# Nanobody substitutions against an AlpA family transcriptional regulator

The target is an AlpA family transcriptional regulator from Pseudomonadota.

Target sequence: MKQAVAEELARRQERRNARPTGTAQYLGVSLATLWRWHAERPDFPRARKIGPRATVWDLNEIDAWLNAQEQ

Starting nanobody, numbered sequentially rather than by an antibody scheme: EVQLLESGGGEVQPGGSLRLSCAASGFTISDYFMSWYRQAPGKQREWVSTISTDGFTLYAESVKGRFTISRDNAKNTLYLQMSSLRAEDTAVYYCAAVEPEYFSPDPNDEELYDYWGQGTLVTVKP

A model of the two together, with the target as the first chain:
Amino acid sequence: MKQAVAEELARRQERRNARPTGTAQYLGVSLATLWRWHAERPDFPRARKIGPRATVWDLNEIDAWLNAQEQ
Amino acid sequence: EVQLLESGGGEVQPGGSLRLSCAASGFTISDYFMSWYRQAPGKQREWVSTISTDGFTLYAESVKGRFTISRDNAKNTLYLQMSSLRAEDTAVYYCAAVEPEYFSPDPNDEELYDYWGQGTLVTVKP
């Protein structure tokens, strides 16, 4: 069994998009800080528009970014 | 009722400076992300700059180092200090307010802003 396939299926079942407020809350920062990090930190995950008034982050990408900061 | 009123536009020589003002009434500007947009004749409206609720500023690459957004919360007024002006800065400049949840520096999402001013014309002459 391919481990990569199992991981992809788990990610699909746990898709974790968050709006700006939810992303800021997840990170423990203000909305102003969230957008400041987006603007100032080249490696900070990119926000994506999925519709009118619907900008989201993938919290899996946020987790990956957080893990990278621990060093 | 809610109003945003821009002023300070005019004609200026290349390399010159202007300061735009946007007086707000009917809401508190420090509760919103406040932005400047501009629209040159025949072009789509484009984002210029934003100041966040806590004072963090963002700029379009085309204006970085030349324009400064600021606000005076006591006067409920947003400003744009423009310097080193170029012909391509000629446009109608608009101030706009968006709730922080909906902010995006995407020029195609004008409908996301809750309030817009009527604009002030800036003309940079040869």
């Amino acid at each position: 069994m391919k481990q990569a396939v199992a991981e992809e299926l788990a990610r699909r079942q746990e898709r974790r998009n968050a709006r700006p407020t939810g992303t800021a809350q997840y990170l423990g920062v203000s909305l102003a800080t969230l957008w400041r990090w987006h603007a100032e930190r080249p490696d900070f995950p990119r926000a994506r528009k999925i519709g009118p008034r619907a900008t989201v982050w993938d919290l899996n990408e946020i987790d990956a970014w957080l893990n990278a900061q621990e060093q | 009722e809610v109003q945003l009123l821009e002023s300070g536009g005019g004609e200026v020589q290349p390399g010159g400076s202007l300061r735009l003002s946007c007086a707000a009434s009917g809401f508190t500007i420090s509760d919103y992300f406040m932005s400047w947009y501009r629209q040159a004749p025949g072009k789509q409206r484009e984002w210029v700059s934003t100041i966040s609720t806590d004072g963090f500023t963002l700029y379009a690459e085309s204006v970085k180092g030349r324009f400064t957004i600021s606000r005076d919360n006591a006067k409920n007024t947003l400003y744009l200090q423009m310097s080193s002006l170029r012909a391509e800065d000629t446009a109608v400049y608009y101030c706009a307010a968006v709730e922080p949840e909906y902010f995006s520096p995407d020029p195609n999402d004008e409908e996301l802003y809750d309030y817009w001013g009527q604009g002030t014309l800036v003309t940079v002459k040869p």

Every structure and outcome here is a prediction, and none rests on a binding measurement.

## Thr53Asp and Asp54Glu

Q: With the starting nanobody as the baseline, what do Thr53Asp and Asp54Glu in CDR2 do?

A: The mutant ranks about the same, and neither substitution is kept. Position 53 only grazes target Ala32 with either side chain. The longer Glu54 still rests on Ala32 and adds a hydrogen bond to target Ser30, while binder Asp109 loses its packing against target Lys49.

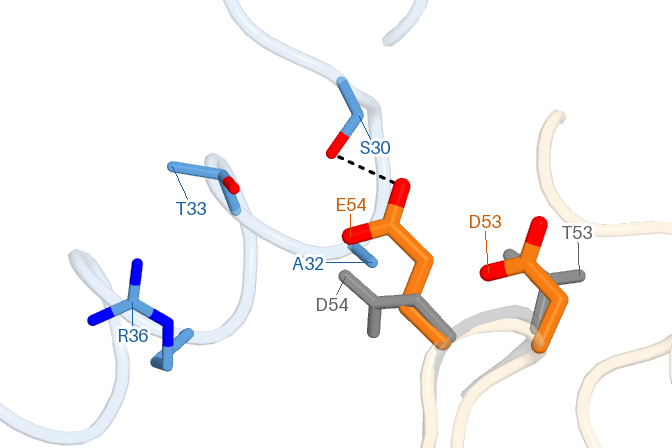
Thr53Asp and Asp54Glu near target Ser30 and Ala32, with old side chains gray, new ones orange and target residues blue. Dashes in these pictures mark polar contacts in a single prediction; the text follows the consensus of the predictions, so the two can differ.

## Glu101Gln

Q: What happens when Glu101Gln turns a CDR3 acid into an amide?

A: The rank hardly moves, and Glu101 stays. Glutamate forms a salt bridge with target Arg19 and hydrogen bonds to the side chain and backbone of target Thr21. Glutamine merely brushes target Pro20, Thr21 and Leu31, so those polar bonds appear dispensable in this mutant.

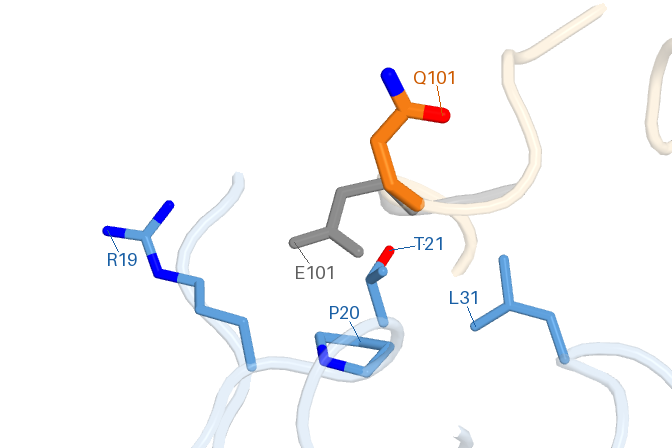
Glu101Gln with target Arg19, Pro20, Thr21 and Leu31.

## Phe33Tyr and Asp54Trp

Q: How does Phe33Tyr in CDR1 fare together with Asp54Trp?

A: This mutant is expected to be a weaker binder and is dropped. In the baseline, Phe33 lies against target Ala32 and Trp35, and Asp54 also meets Ala32. The mutant has no reliably predicted binding position. Added bulk around Ala32 may be responsible, but neither substitution can be singled out.

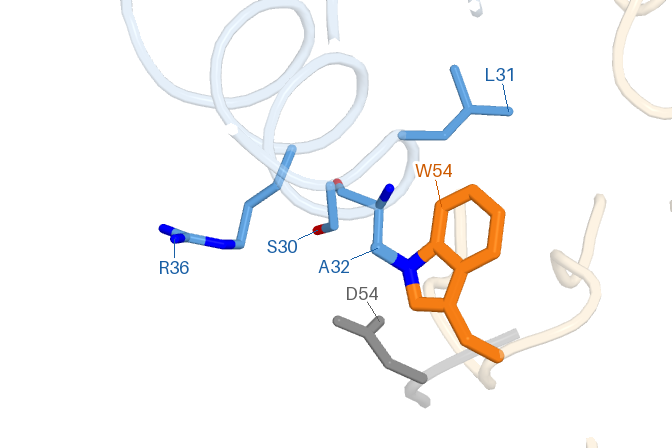
Asp54Trp with target Ser30, Leu31, Ala32 and Arg36.

## Glu101Leu

Q: What does the hydrophobic substitution Glu101Leu do?

A: It ranks far lower, so the baseline stands. Leucine cannot reproduce glutamate's bonds to target Arg19 and Thr21, and the modelled complex becomes uncertain. Since glutamine also loses those bonds yet is tolerated, the likelier problem is a branched, nonpolar side chain at a partly polar site.

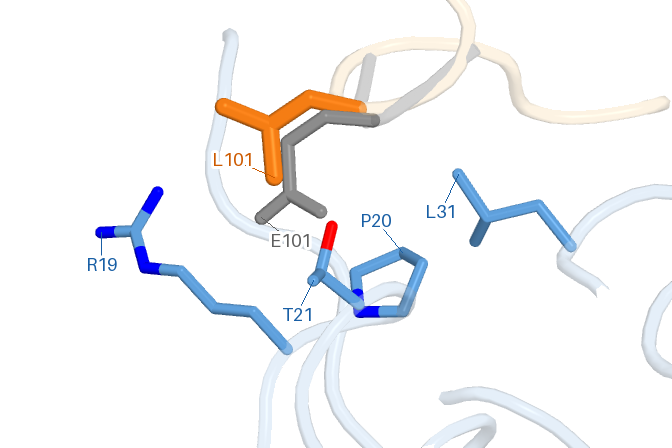
Glu101Leu beside target Arg19, Pro20, Thr21 and Leu31.

## Asp54Trp and Asp109Glu

Q: What comes of pairing Asp54Trp with Asp109Glu in CDR3?

A: The pair ranks lower and is set aside. Baseline Asp54 touches target Ala32, and Asp109 both packs against target Lys49 and forms a salt bridge with it. The mutant cannot be placed with confidence. Both mutants carrying Trp54 lose ground, which casts suspicion on its bulk without isolating it.

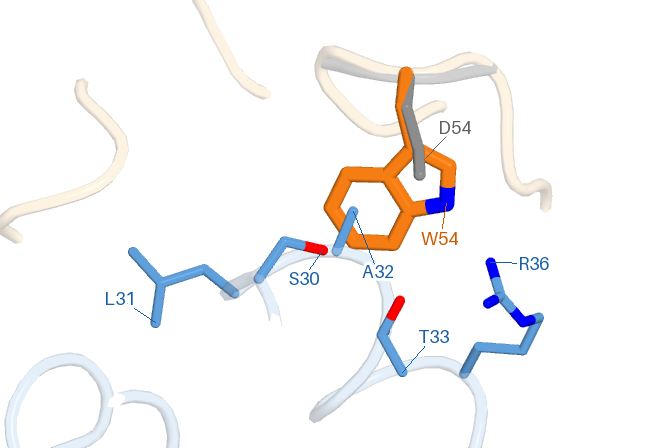
Asp54Trp, overlaid on the baseline pose, near target Ser30, Ala32 and Arg36.

## Tyr102Trp

Q: How does Tyr102Trp, which enlarges a CDR3 ring, compare with the baseline?

A: The two rank about level, and Tyr102 remains. Tyrosine leans on target Arg53, whereas tryptophan leans on target Arg19. Binder Glu101 meanwhile loses its bonds to target Arg19 and Thr21. The new packing may compensate, or those bonds may contribute little.

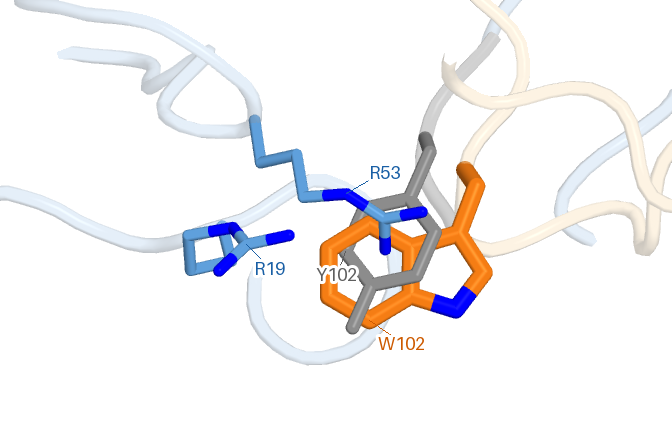
Tyr102Trp with target Arg19 and Arg53.

## Leu58Arg

Q: What is the effect of Leu58Arg in CDR2?

A: The mutant is expected to be a far stronger binder and becomes the baseline. Both side chains only skim target Ala39, so local contacts do not explain the gain. Elsewhere, the backbone of binder Pro100 gains a hydrogen bond to target Trp35, perhaps reflecting a small shift in how the nanobody sits.

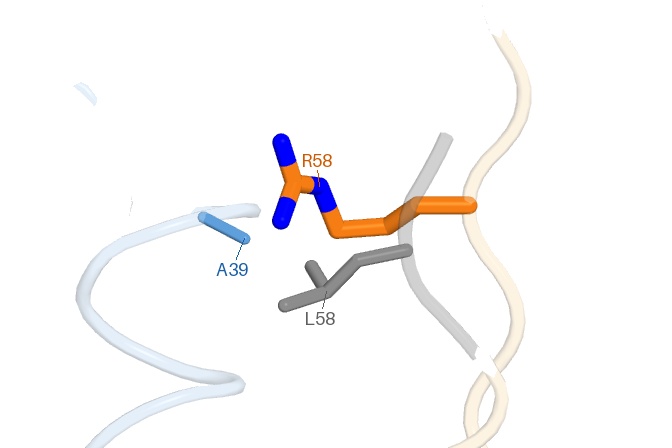
Leu58Arg beside target Ala39.

## Asp109Tyr and Asp114Glu

Q: What follows when Asp109Tyr and Asp114Glu alter two CDR3 acids?

A: The mutant ranks lower, and both aspartates stay. Tyr109 packs against target Lys49 but gives up the salt bridge. Glu114 keeps its charge yet loses the bridge to target Arg53, and binder Leu112 loses its backbone hydrogen bond to that arginine. These losses plausibly explain the drop, though their shares are unknown.

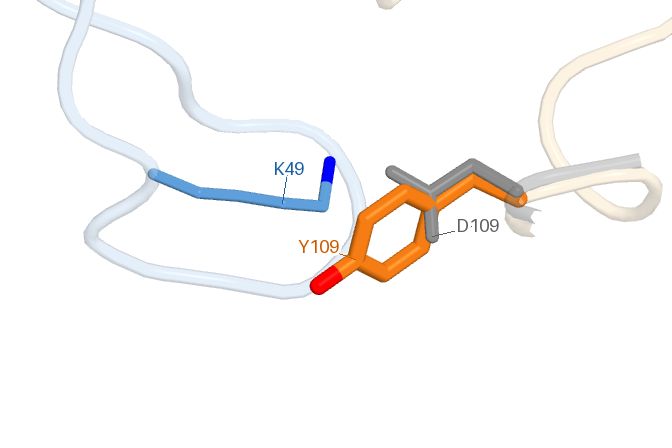
Asp109Tyr beside target Lys49.

## Phe103Pro

Q: How does the design respond to Phe103Pro in CDR3?

A: It is expected to be a much weaker binder, so Phe103 is retained. The phenyl ring lies against target Trp35, and with proline no dependable complex emerges. Proline removes the aromatic surface and restricts the backbone, either of which could unsettle the loop.

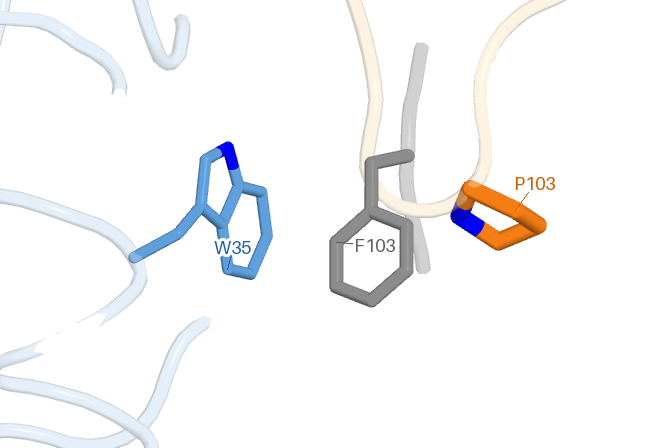
Phe103Pro beside target Trp35.

## Phe33Trp and Phe56Arg

Q: What do Phe33Trp in CDR1 and Phe56Arg in CDR2 do together?

A: They rank far lower and are discarded. Baseline Phe33 covers target Ala32 and Trp35, while Phe56 lies along target Arg36, Ala39 and Glu40. The mutant's placement is uncertain. Tryptophan may crowd this helical surface, or arginine may be repelled by Arg36.

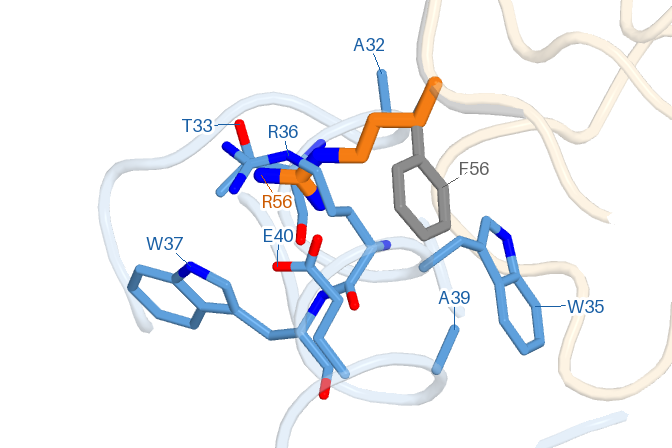
Phe56Arg, overlaid on the baseline pose, near target Arg36, Ala39 and Glu40.

## Glu101Asp

Q: What happens when Glu101Asp shortens the side chain but keeps its charge?

A: The mutant ranks far lower, leaving Glu101 in place. Aspartate keeps both hydrogen bonds to target Thr21, but touches target Arg19 without a salt bridge and no longer packs against target Pro20.

Contacts shift elsewhere too. Binder Asp54 trades a salt bridge to target Arg36, present in this baseline, for a hydrogen bond to target Ser30. Binder Phe56 leaves target Ala39, binder Pro100 loses its bond to target Trp35, and binder Phe33 picks up target Leu31. Because uncharged glutamine is tolerated, reach may matter more than charge: holding Thr21 with a shorter side chain could pull the interface out of line.

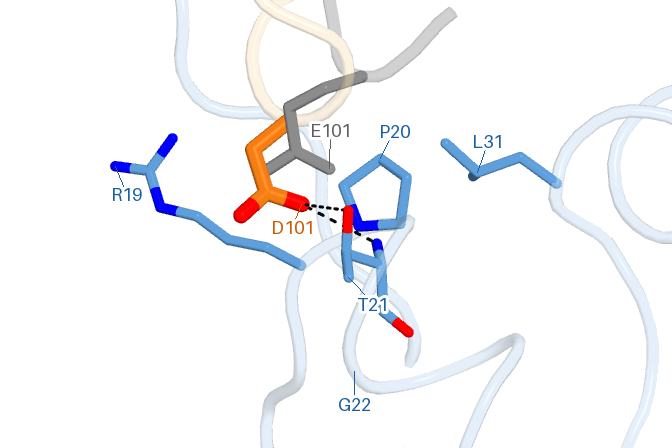
Glu101Asp with target Arg19, Pro20 and Thr21.

## Asp54Glu and Glu101Trp

Q: Where does a mutant with Asp54Glu and Glu101Trp rank?

A: It ranks far lower and is not kept. Baseline Asp54 engages target Ala32 and Arg36, and Glu101 engages target Arg19, Pro20 and Thr21. The mutant yields no trustworthy pose. Bulky Trp101 is the likelier cause, since Glu54 is tolerated alongside Asp53, but this pair cannot prove it.

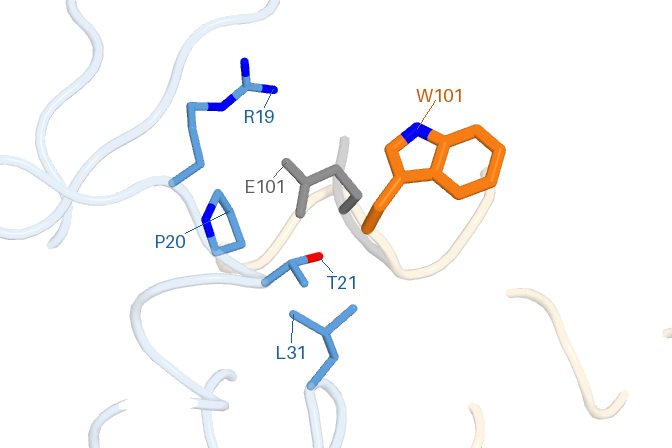
Glu101Trp, overlaid on the baseline pose, with target Arg19, Pro20, Thr21 and Leu31.

## Thr57Ala and Glu99Leu

Q: What results from Thr57Ala in CDR2 with Glu99Leu in CDR3?

A: The mutant ranks higher, and both substitutions enter the baseline. Neither position holds a steady contact with the target before or after, so contacts offer no explanation. An effect on loop shape is possible, from either substitution or both.

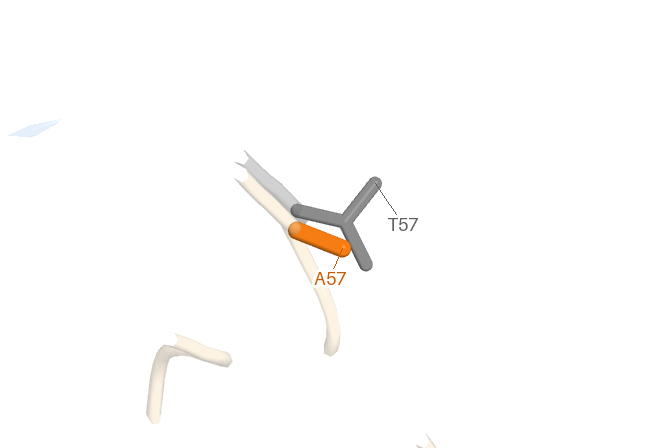
Thr57Ala, with no target residue near enough to draw.

## Leu112Pro

Q: What does Leu112Pro in CDR3 do?

A: This mutant is expected to be a stronger binder and takes over as the baseline. Proline gives up leucine's packing against target Arg53 but keeps the backbone hydrogen bond to it. Binder Pro105 exchanges contact with target His38 for target Ala47 and Thr55, and binder Asp109 gains packing against target Lys49. Proline may hold the loop in a shape that suits this surface.

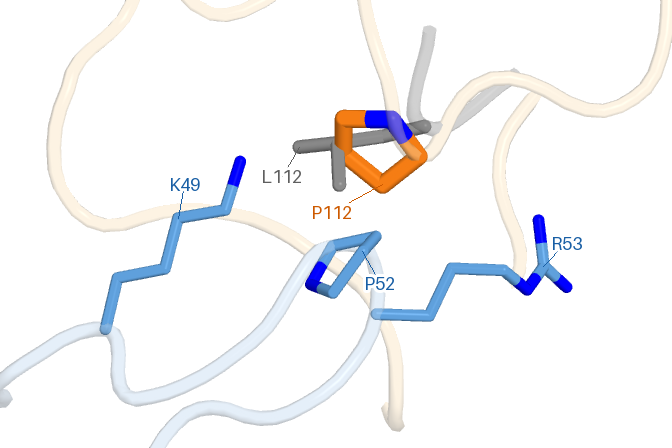
Leu112Pro with target Lys49, Pro52 and Arg53.

## Phe103His and Pro112Ala

Q: How does the combination of Phe103His and Pro112Ala fare?

A: Its rank is essentially unchanged, so the baseline holds. Histidine lies against target Trp35 as phenylalanine does, and Ala112 preserves the backbone bond to target Arg53, although binder Phe56 loses contact with target Ala39. Another aromatic ring seems acceptable at 103, and proline is not essential at 112 in this pairing.

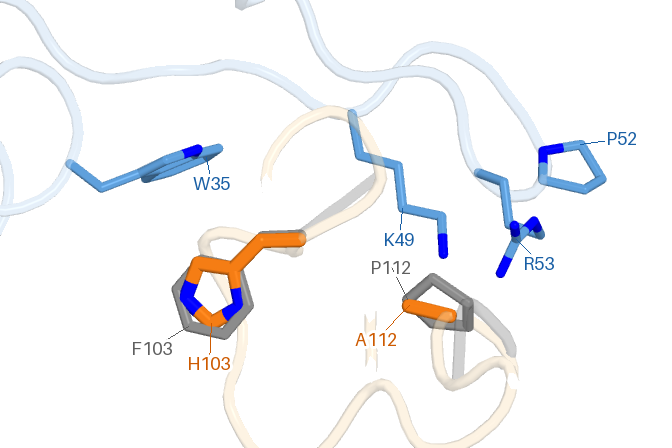
Phe103His and Pro112Ala with target Trp35, Lys49, Pro52 and Arg53.

## Arg58Leu and Tyr102Arg

Q: What is the outcome of Arg58Leu with Tyr102Arg?

A: A weaker binder is expected, and neither substitution is carried forward. Position 58 packs against target Ala39 with either side chain. Arg102 still meets target Arg53, as tyrosine does, but brings two positive charges close together. Repulsion may contribute, as may undoing the favorable Leu58Arg.

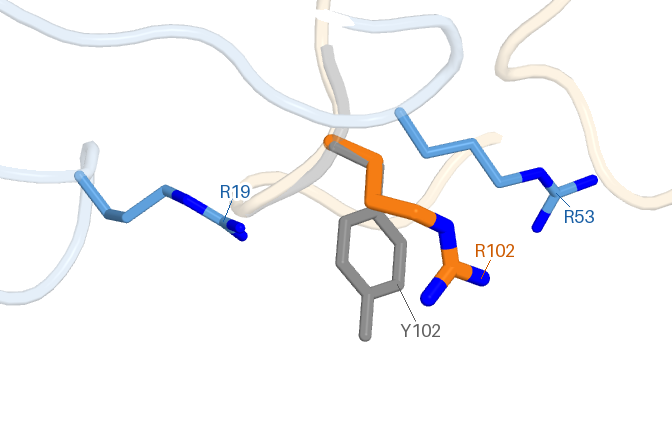
Tyr102Arg with target Arg19 and Arg53.

## Asp54Arg

Q: What happens when Asp54Arg reverses a charge in CDR2?

A: The mutant ranks far lower, and Asp54 stays. Aspartate rests against target Ala32, whereas the arginine mutant has no convincing modelled fit. A long, positive side chain may be too large here, or may be repelled by nearby target Arg36.

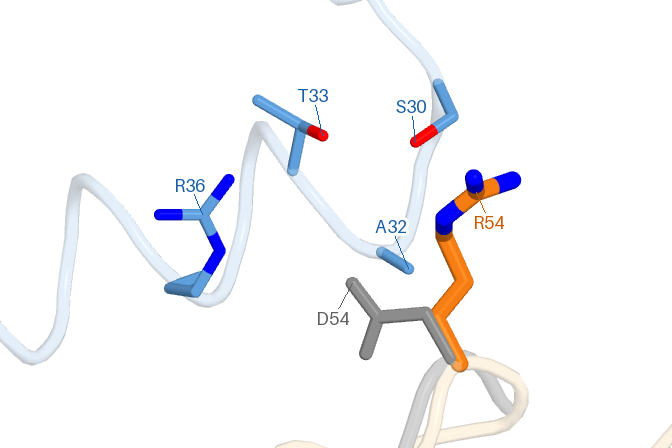
Asp54Arg, overlaid on the baseline pose, near target Ser30, Ala32, Thr33 and Arg36.

## Phe56Tyr and Phe103Thr

Q: What do Phe56Tyr and Phe103Thr, each bringing a hydroxyl group, do together?

A: The mutant is expected to be a far weaker binder and is dropped. Tyr56 keeps the packing against target Arg36 and Glu40 and adds a hydrogen bond to Glu40, but loses target Ala39. Thr103 still touches target Trp35, now hydrogen bonds to it, and makes a backbone bond to target Thr55. These extra bonds may not repay the loss of a ring at 103, though Tyr56 could share the blame.

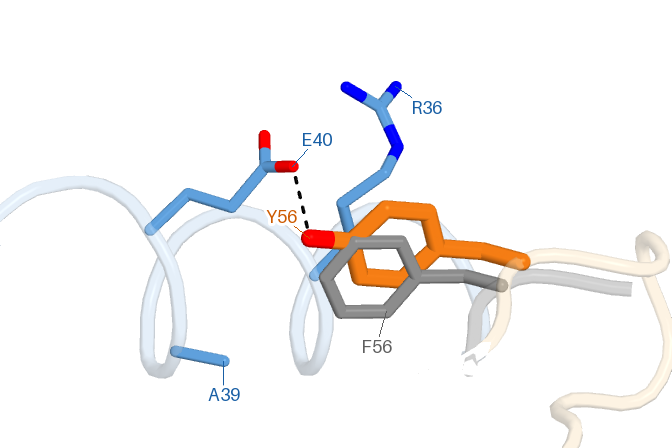
Phe56Tyr with target Arg36, Ala39 and Glu40.

## Thr57Ala, Leu58Arg, Glu99Leu and Leu112Pro together

The best design overall carries these four substitutions. It ranks far higher than the start, and its interface is predicted with confidence.

Final sequence: EVQLLESGGGEVQPGGSLRLSCAASGFTISDYFMSWYRQAPGKQREWVSTISTDGFARYAESVKGRFTISRDNAKNTLYLQMSSLRAEDTAVYYCAAVLPEYFSPDPNDEEPYDYWGQGTLVTVKP

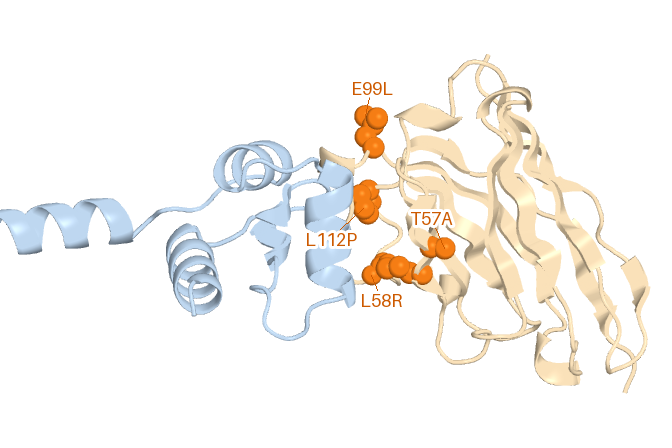
The whole final complex, with the target pale blue, the binder pale orange and the side chains that differ from the start as orange spheres.

## What this target wants from a binder

The predictions favor aromatic side chains against the target's helical surface from Ala32 to Glu40. Binder Phe33 and Phe103 meet target Trp35, and binder Phe56 covers target Arg36, Ala39 and Glu40. Histidine also appears to serve at 103. Binder Pro100 adds packing against target Leu31 and a backbone bond to Trp35.

Around this core, they favor an acid at binder position 54 and a polar side chain of glutamate's length at 101, facing target Arg19 and Thr21. Acids also suit the target's other basic residues: binder Asp109 and Glu111 pair with target Lys49, and binder Asp114 with target Arg53. The binder's Arg58, Pro112 and the Ala57 and Leu99 pair are preferred too, although their own contacts do not explain why.

The predictions argue against leucine or aspartate at binder position 101, proline at 103 and arginine at 54. With less certainty, because the evidence comes from paired substitutions, they disfavor tryptophan at 54 or 101, larger rings at 33, arginine at 56 or 102, threonine at 103, and replacing Asp109 and Asp114 together. Extra hydrogen bonds alone do not ensure stronger predicted binding.